The binder covers a largely nonpolar stretch of β-sheet on nitrogen regulatory protein P-II from Alphaproteobacteria, along with an exposed, glycine-rich strand and an acidic loop beside it. All structures and effects on binding here are a model's informed guesses, and none has been measured.

Target sequence: MITTFRRQKIEILVDAPLVRRVAAAAAGVGIVHYTLVPTLGGVGARGAWSDDQVTGAEAKVLFVAVTGEEKAEALATALAPLLDSHGLMLMIGPVEVVRGEKF

Starting binder, a 74-residue miniprotein: SEIVLNLRGLSPEEKLEAFREAMEIFEEMVKEIDPEGKDVEAWYTPYGAYAAYKASDGTTKKIGIPFKNPEFLN

Predicted structure:
């Protein structure tokens, strides 16, 4: 039988130049393990973007981390100034993980 | 009428049209899920097409269609 643990999966859709700022905010609340997933393109309130730069809009990257509830809430608080002003989208949801002591 | 599940071989302009079509479809799906849902954003990764929206309860929710065969995503 595999034991699983409930944690929070954080997904942040962010303009590529802002990834360092997101990573710094995450480190500031103790989230130091994450994955960056490139996006191929999309459409949001500010229009379309594409990884081949055909639209002129900034490319977006998905920042993915798994952490505990307190750290997830702290990160959301730290990123609040960016949520409205720079098209940063923060998604938080429950996830089951194996070896939960590592998260 | 359907979300494009294979972007391989599409021109930059054809990919852009696929992104806009996906946005339209996800907006329709969000209206069916939550008529008060708003602020839809849609995107593709190598692994699928996804959208997020602001739900009537104030939270951001995610929906998506993972690709069956990711090797076709380039």
């Amino acid at each position: 039988m595999i034991t699983t643990f409930r944690r929070q999966k954080i997904e942040i859709l962010v303009d590529a130049p802002l990834v360092r700022r997101v990573a710094a905010a995450a480190a500031g609340v103790g989230i130091v393990h994450y994955t960056l997933v490139p996006t191929l393109g999309g459409v949001g309130a500010r229009g379309a973007w594409s990884d081949d730069q055909v639209t002129g809009a900034e490319a977006k990257v998905l920042f993915v981390a798994v952490t505990g509830e307190e750290k997830a809430e702290a990160l959301a608080t730290a990123l609040a100034p960016l949520l409205d002003s720079h098209g940063l989208m923060l998604m938080i949801g429950p996830v089951e993980v194996v070896r939960g002591e590592k998260f | 009428s359907e979300i494009v599940l294979n972007l391989r071989g599409l021109s930059p302009e054809e990919k852009l049209e696929a992104f806009r079509e996906a946005m339209e479809i996800f907006e329709e799906m969000v209206k069916e899920i939550d008529p008060e849902g708003k602020d839809v954003e849609a995107w593709y990764t190598p692994y699928g097409a996804y959208a997020a929206y602001k739900a009537s309860d104030g939270t951001t929710k995610k929906i998506g269609i993972p690709f069956k065969n990711p090797e076709f995503l380039n």

The binder's first strand pairs with the target through backbone hydrogen bonds, Ala42 to target Val43 and Tyr44 to target Leu40 and Gly41. Its first helix lies alongside and reaches the acidic loop. Mutations always refer to the binder, and each candidate is compared with the parent sequence, meaning the best design so far.

## Candidate 1: D39S+E41M

The predicted affinity conferred by D39S+E41M exceeds that of the parent sequence. On the first strand, Glu41 lay against target Leu13, Gly44, Trp49 and Met89 and formed a salt bridge with target Lys60. Methionine gives up the bridge but keeps the packing, and plausibly suits these greasy surroundings better than a carboxylate. Loop position 39 makes no steady contact either way. Both mutations carry forward.

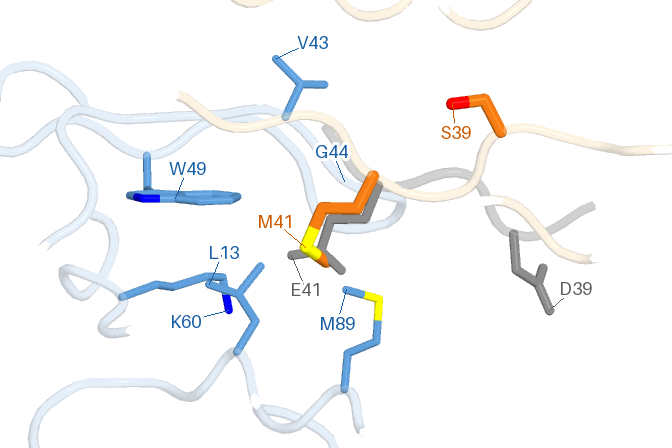
E41M and D39S with target Leu13, Trp49, Lys60 and Met89, showing old side chains in gray, new ones in orange and target residues in blue. Throughout, dashed lines are the polar contacts of just the one model drawn; some don't hold up in repeat predictions, and the text doesn't count them.

## Candidate 2: M23Y+K62L

The M23Y+K62L variant, modelled with the target, appears to be a much weaker binder. Tyrosine at helix position 23 meets target Val43, as methionine did. On the third strand, Leu62 keeps lysine's contact with target Met91 but loses the salt bridge to target Glu11. That may be the cost, though the mutations aren't tested separately. The parent stays.

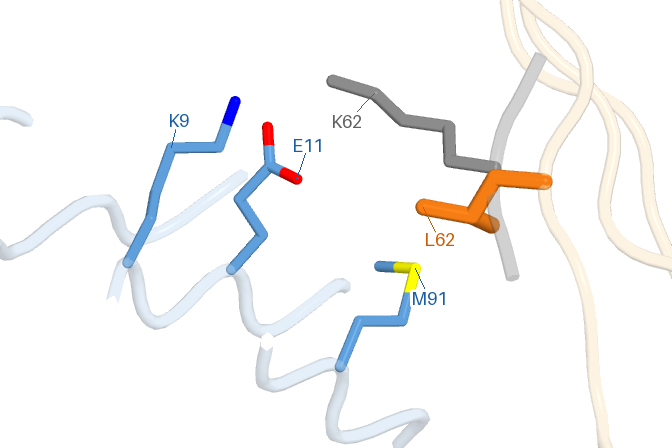
K62L with target Lys9, Glu11 and Met91.

## Candidate 3: F19T+R20I+M41A+T45M

At a glance, F19T+R20I+M41A+T45M is predicted to hurt binding badly. The model cannot place this binder reliably, so only the old contacts can guide us. Phe19 covered target Gly41, Gly42 and Ser50, Arg20 met target Val43, and Thr45 met target Val37. Shrinking both Phe19 and Met41 probably strips out much of the buried surface.

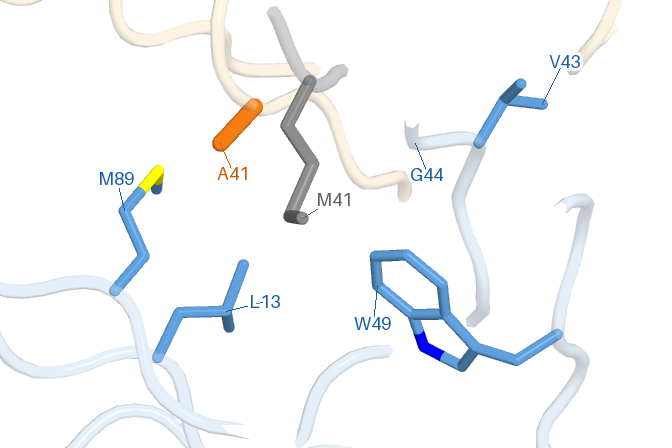
M41A overlaid on the parent's pose, with target Leu13, Gly44, Trp49 and Met89.

## Candidate 4: P12Y+F19Y+A42Y+T45I

With P12Y+F19Y+A42Y+T45I, predicted target engagement is greatly reduced, and no dependable complex emerges. Pro12 sat against target Asp52 and Val54, while Phe19, Ala42 and Thr45 line the paired strands. Extra bulk could crowd this close approach, but no single mutation can be blamed.

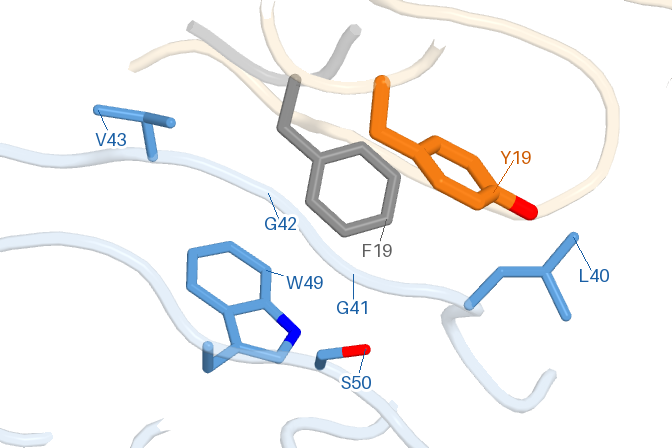
F19Y overlaid on the parent's pose, with target Leu40 to Val43, Trp49 and Ser50.

## Candidate 5: L7D+A42M

The affinity expected from L7D+A42M falls far short of the parent's, and the binding mode is unresolved. Aspartate puts a charge where the binder's Leu7 touched target Leu40. Methionine can still make Ala42's backbone bond to target Val43, but its longer side chain may not fit.

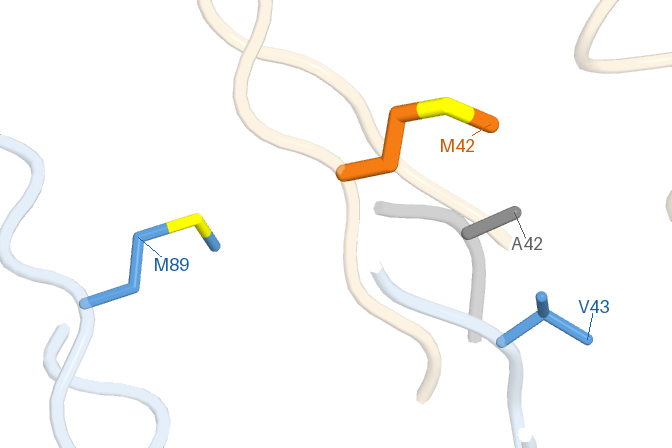
A42M overlaid on the parent's pose, with target Val43 and Met89.

## Candidate 6: L7G+P12N+E13L+F19T

Modelled in complex, L7G+P12N+E13L+F19T looks like a far weaker binder, with no trustworthy placement. The binder's Glu13 only grazed target Val54, whereas Leu7, Pro12 and Phe19 supplied real nonpolar contact. Replacing these with glycine or small polar residues likely leaves too little to bury.

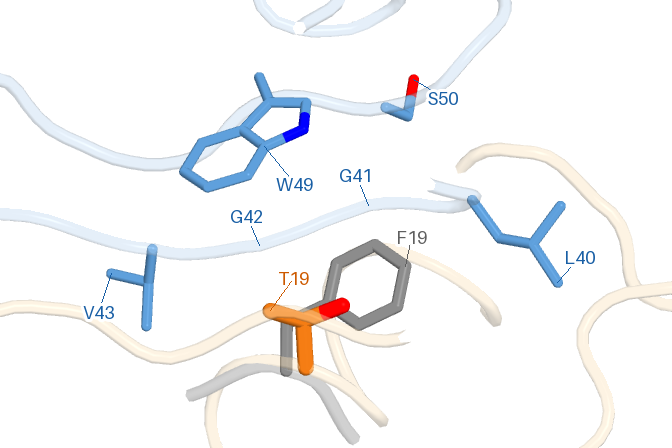
F19T with target Leu40 to Val43, Trp49 and Ser50.

## Candidate 7: R20Y+M23Y

The short verdict on R20Y+M23Y is that it helps predicted binding. Both helix positions already touched target Val43 and still do, and Tyr20 also reaches target Ala48. Flat rings plausibly make a good cover for these small nonpolar residues. The binder's Lys15 also picks up a salt bridge to target Asp51.

M23Y is evidently tolerable in this setting, which points toward K62L as the problem in candidate 2. Both tyrosines join the parent sequence.

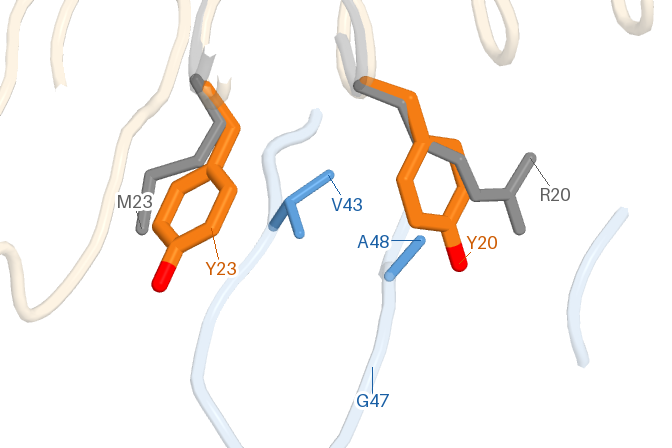
R20Y and M23Y with target Val43, Gly47 and Ala48.

## Candidate 8: L7F+Y44R+P46D+E71P

L7F+Y44R+P46D+E71P sharply reduces computed target engagement and leaves the docking uncertain. Binder Leu7, Tyr44 and Pro46 all leaned on target Leu40, with Pro46 also against target Pro38, while Glu71 had no lasting contact. Charges at 44 and 46 are probably poor partners for that hydrophobic patch.

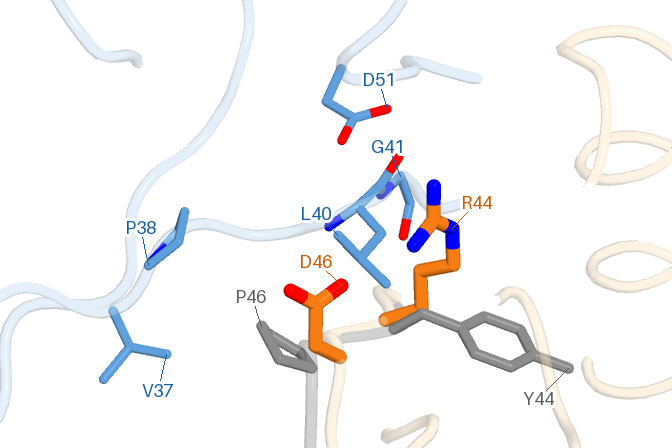
Y44R and P46D overlaid on the parent's pose, with target Val37, Pro38, Leu40 and Gly41.

## Candidate 9: Y20I+Y23N

The predicted affinity of Y20I+Y23N trails the parent's by a wide margin, and the model settles on no convincing arrangement. Both rings over target Val43 are gone, including the one reaching target Ala48. A branched isoleucine and a short, polar asparagine presumably cannot cover the same area.

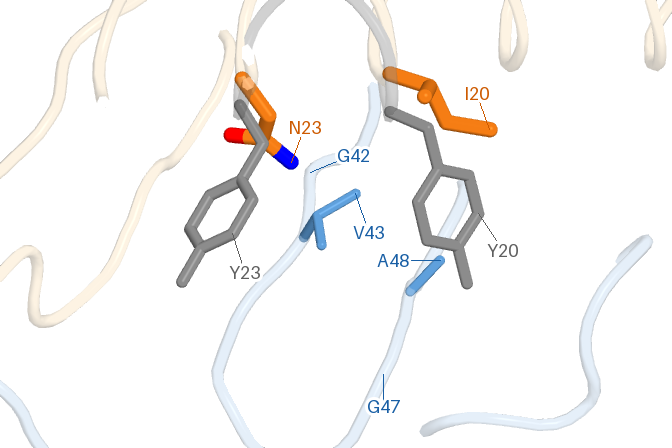
Y20I and Y23N overlaid on the parent's pose, with target Gly42, Val43, Gly47 and Ala48.

## Candidate 10: F19L+M41L+A42P+L73E

The F19L+M41L+A42P+L73E variant is modelled as a much weaker binder, without a reliable position on the target. Proline lacks an amide hydrogen and distorts strands, so it could disrupt pairing with target Val43. The leucines also reshape the packing against the target's glycines and Trp49. Loop residue Leu73 had no stable contact to lose.

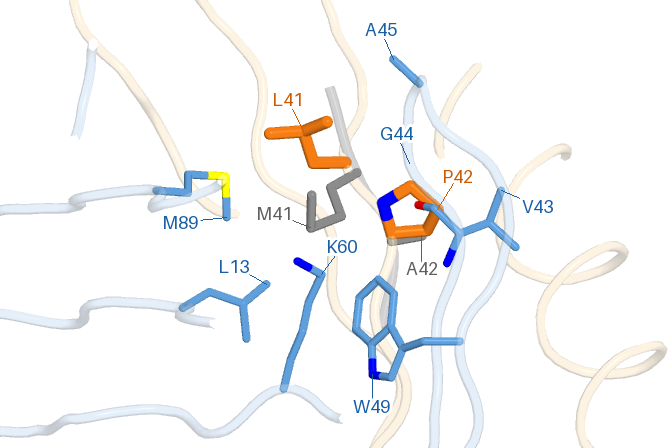
M41L and A42P overlaid on the parent's pose, with target Leu13, Val43, Gly44, Trp49 and Met89.

## Candidate 11: S39D+W43F+K54R+T60A

In brief, S39D+W43F+K54R+T60A is predicted to help binding. On the first strand, Phe43 keeps tryptophan's contacts with target Leu13 and Trp49, and trades target Met89 and Met91 for Thr39. The binder's Asp39, Arg54 and Ala60 only skim the area around target Met89.

Further away, binder Pro12 gains a backbone hydrogen bond to target Gln53, and Lys15 settles against target Asp52. The smaller ring may let the binder seat differently, but its share of the gain isn't isolated. All four mutations carry forward, restoring the original Asp39.

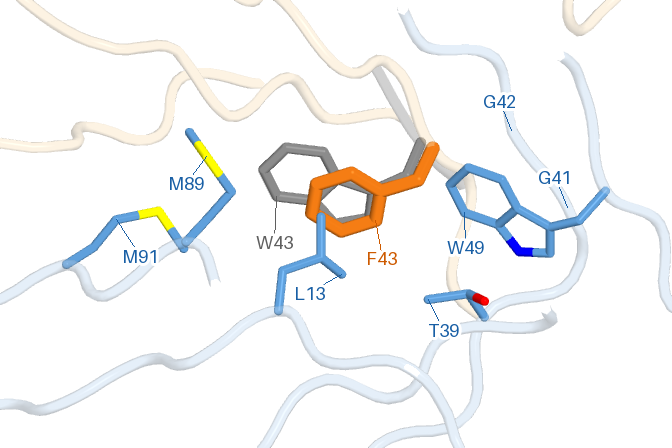
W43F with target Leu13, Thr39, Trp49, Met89 and Met91.

## Candidate 12: F19I+Y23F

Predicted engagement with F19I+Y23F is far below the parent's. Ile19 still meets target Gly41 and Gly42 and adds Val43, but loses Leu40 and Ser50. Phe23 keeps target Val43 but not Gly44, and Pro12's bond to target Gln53 disappears. A branched side chain at 19 may lie less well over glycine backbone, although the hydroxyl lost at 23 could matter too.

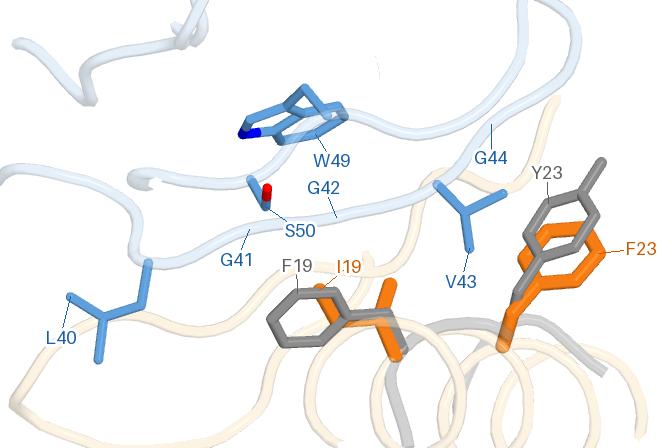
F19I and Y23F with target Leu40 to Gly44, Trp49 and Ser50.

## Candidate 13: Y44F+A52E

The computed affinity of Y44F+A52E lags far behind the parent's, with no credible docked structure. Phenylalanine should still allow Tyr44's backbone bonds and its contact with target Leu40. The likelier trouble is on the second strand, where glutamate puts a charge in place of a methyl group lying against target Met89 and Met91.

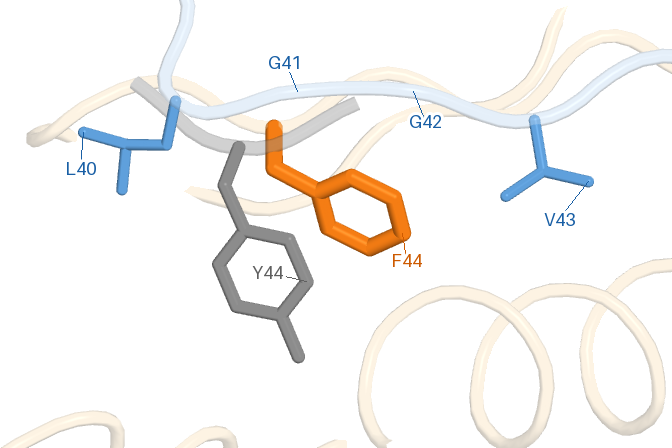
Y44F with target Leu40, Gly41, Gly42 and Val43.

## Candidate 14: F43A+A60R

In the modelled complex, F43A+A60R comes out as a far weaker binder. Ala43 still touches target Leu13 and Trp49 but no longer reaches Thr39, and probably leaves a cavity. Arg60 makes firmer contact with target Met89, which does not rescue the pair. The binder's Pro12 again loses its bond to target Gln53.

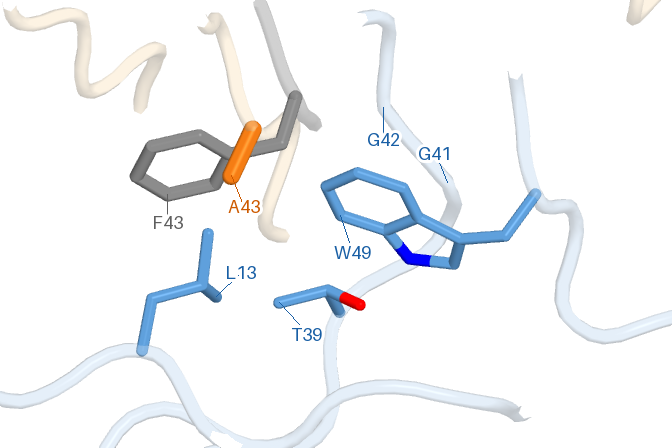
F43A with target Leu13, Thr39 and Trp49.

## Candidate 15: Y20E+Y23R+A42V+K62L

On a quick reading, Y20E+Y23R+A42V+K62L is expected to hurt binding severely. Glu20 only brushes target Val43 and loses Ala48. Arg23 keeps target Val43 and hydrogen-bonds to the backbone of target Gly44, while Val42 preserves the strand pairing. The binder's Leu62 gives up the salt bridge to target Glu11, and Pro12 leaves the acidic loop. These losses apparently outweigh the new bond.

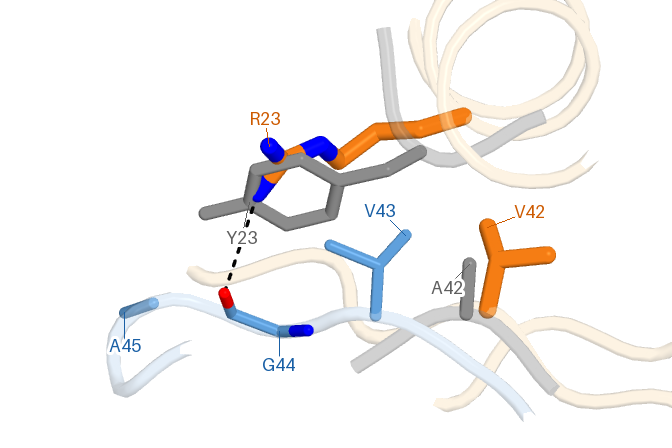
Y23R and A42V with target Val43, Gly44 and Ala45.

## Candidate 16: M41Q+K61Q

The modelled effect of M41Q+K61Q is a large drop in target engagement. Gln41 stays against target Leu13 and Trp49 and bonds to the backbone of target Val43, but loses target Gly44 and Lys60. The binder's Lys61 had only fleeting contact with target Met91, so position 41 is the likelier cause. As with the original glutamate, a polar tip seems to suit this site less than methionine.

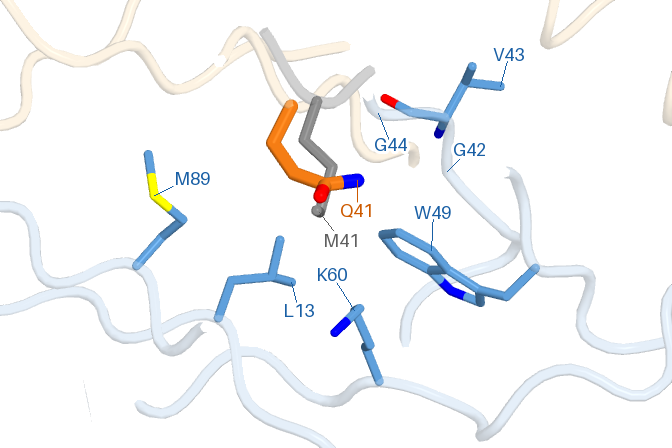
M41Q with target Leu13, Val43, Gly44, Trp49 and Lys60.

## Candidate 17: F19L+Y44H

F19L+Y44H confers a predicted affinity far below the parent's. Leu19 retains only target Gly41, losing Leu40, Gly42 and Ser50. His44 keeps the backbone bonds but no longer rests against target Leu40, and Pro12 loses its hold on the acidic loop. Strand pairing seems insufficient without side-chain packing around it.

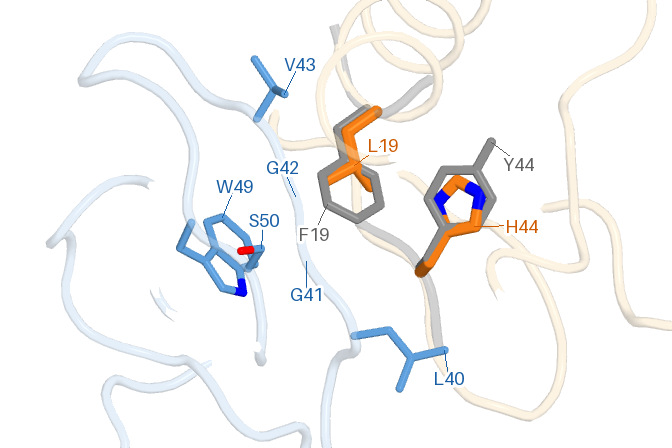
F19L and Y44H with target Leu40 to Val43, Trp49 and Ser50.

## Candidate 18: L7F+L16F

The L7F+L16F variant, modelled with the target, is seemingly a much weaker binder. Position 7 just grazes target Leu40 either way. On the helix, Leu16 touched target Thr55, and phenylalanine adds target Ala48, Ser50 and Gln53. However, Pro12 loses its packing with target Gln53, and Lys15 with target Asp52. The ring may wedge the helix and loop apart, though the contacts don't clearly account for so large a drop.

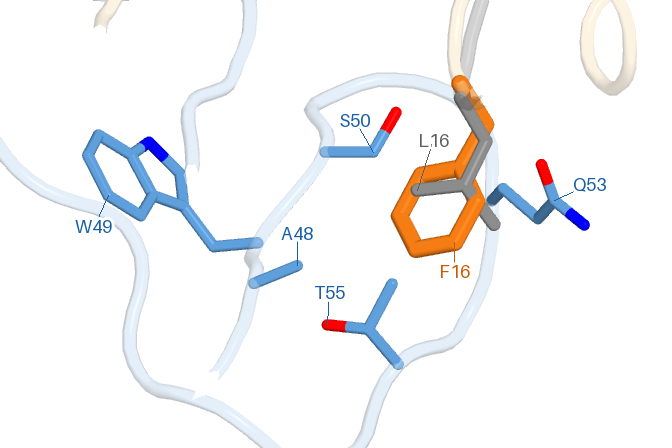
L16F with target Ala48, Trp49, Ser50, Gln53 and Thr55.

## What this target wants

Candidate 11 is the best design overall, carrying R20Y+M23Y+E41M+W43F+K54R+T60A relative to the start. It has a confidently modelled interface and is predicted to bind far better than the starting design.

Final sequence: SEIVLNLRGLSPEEKLEAFYEAYEIFEEMVKEIDPEGKDVMAFYTPYGAYAAYRASDGTAKKIGIPFKNPEFLN

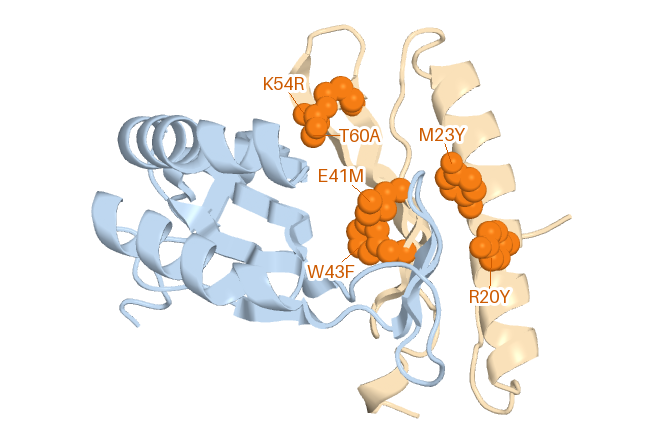
The whole final complex, with the target in pale blue, the binder in pale orange and side chains that differ from the start as orange spheres.

The predictions favor a binder strand that pairs with the target's Leu40 to Val43 through Ala42 and Tyr44, surrounded by nonpolar packing. That means methionine at 41 and phenylalanine at 43 against target Leu13 and Trp49, Tyr44 and Pro46 over target Leu40, and a small Ala52 against target Met89 and Met91.

On the helix, they favor phenylalanine at 19 over the target's glycines and tyrosines at 20 and 23 over target Val43. Pro12, Lys15 and Leu16 hold the acidic loop. Positive charge belongs at the edges, with Lys15 facing target Asp51 and Asp52, and Lys62 facing target Glu11.

Since mutations always came in groups, these preferences are inferences. With that caveat, the predictions argue against replacing Phe19 or Ala42, stripping the rings from 20, 23 or 43, putting polar or charged groups into the nonpolar patches, and adding bulk at 16 at the expense of the neighboring loop contacts.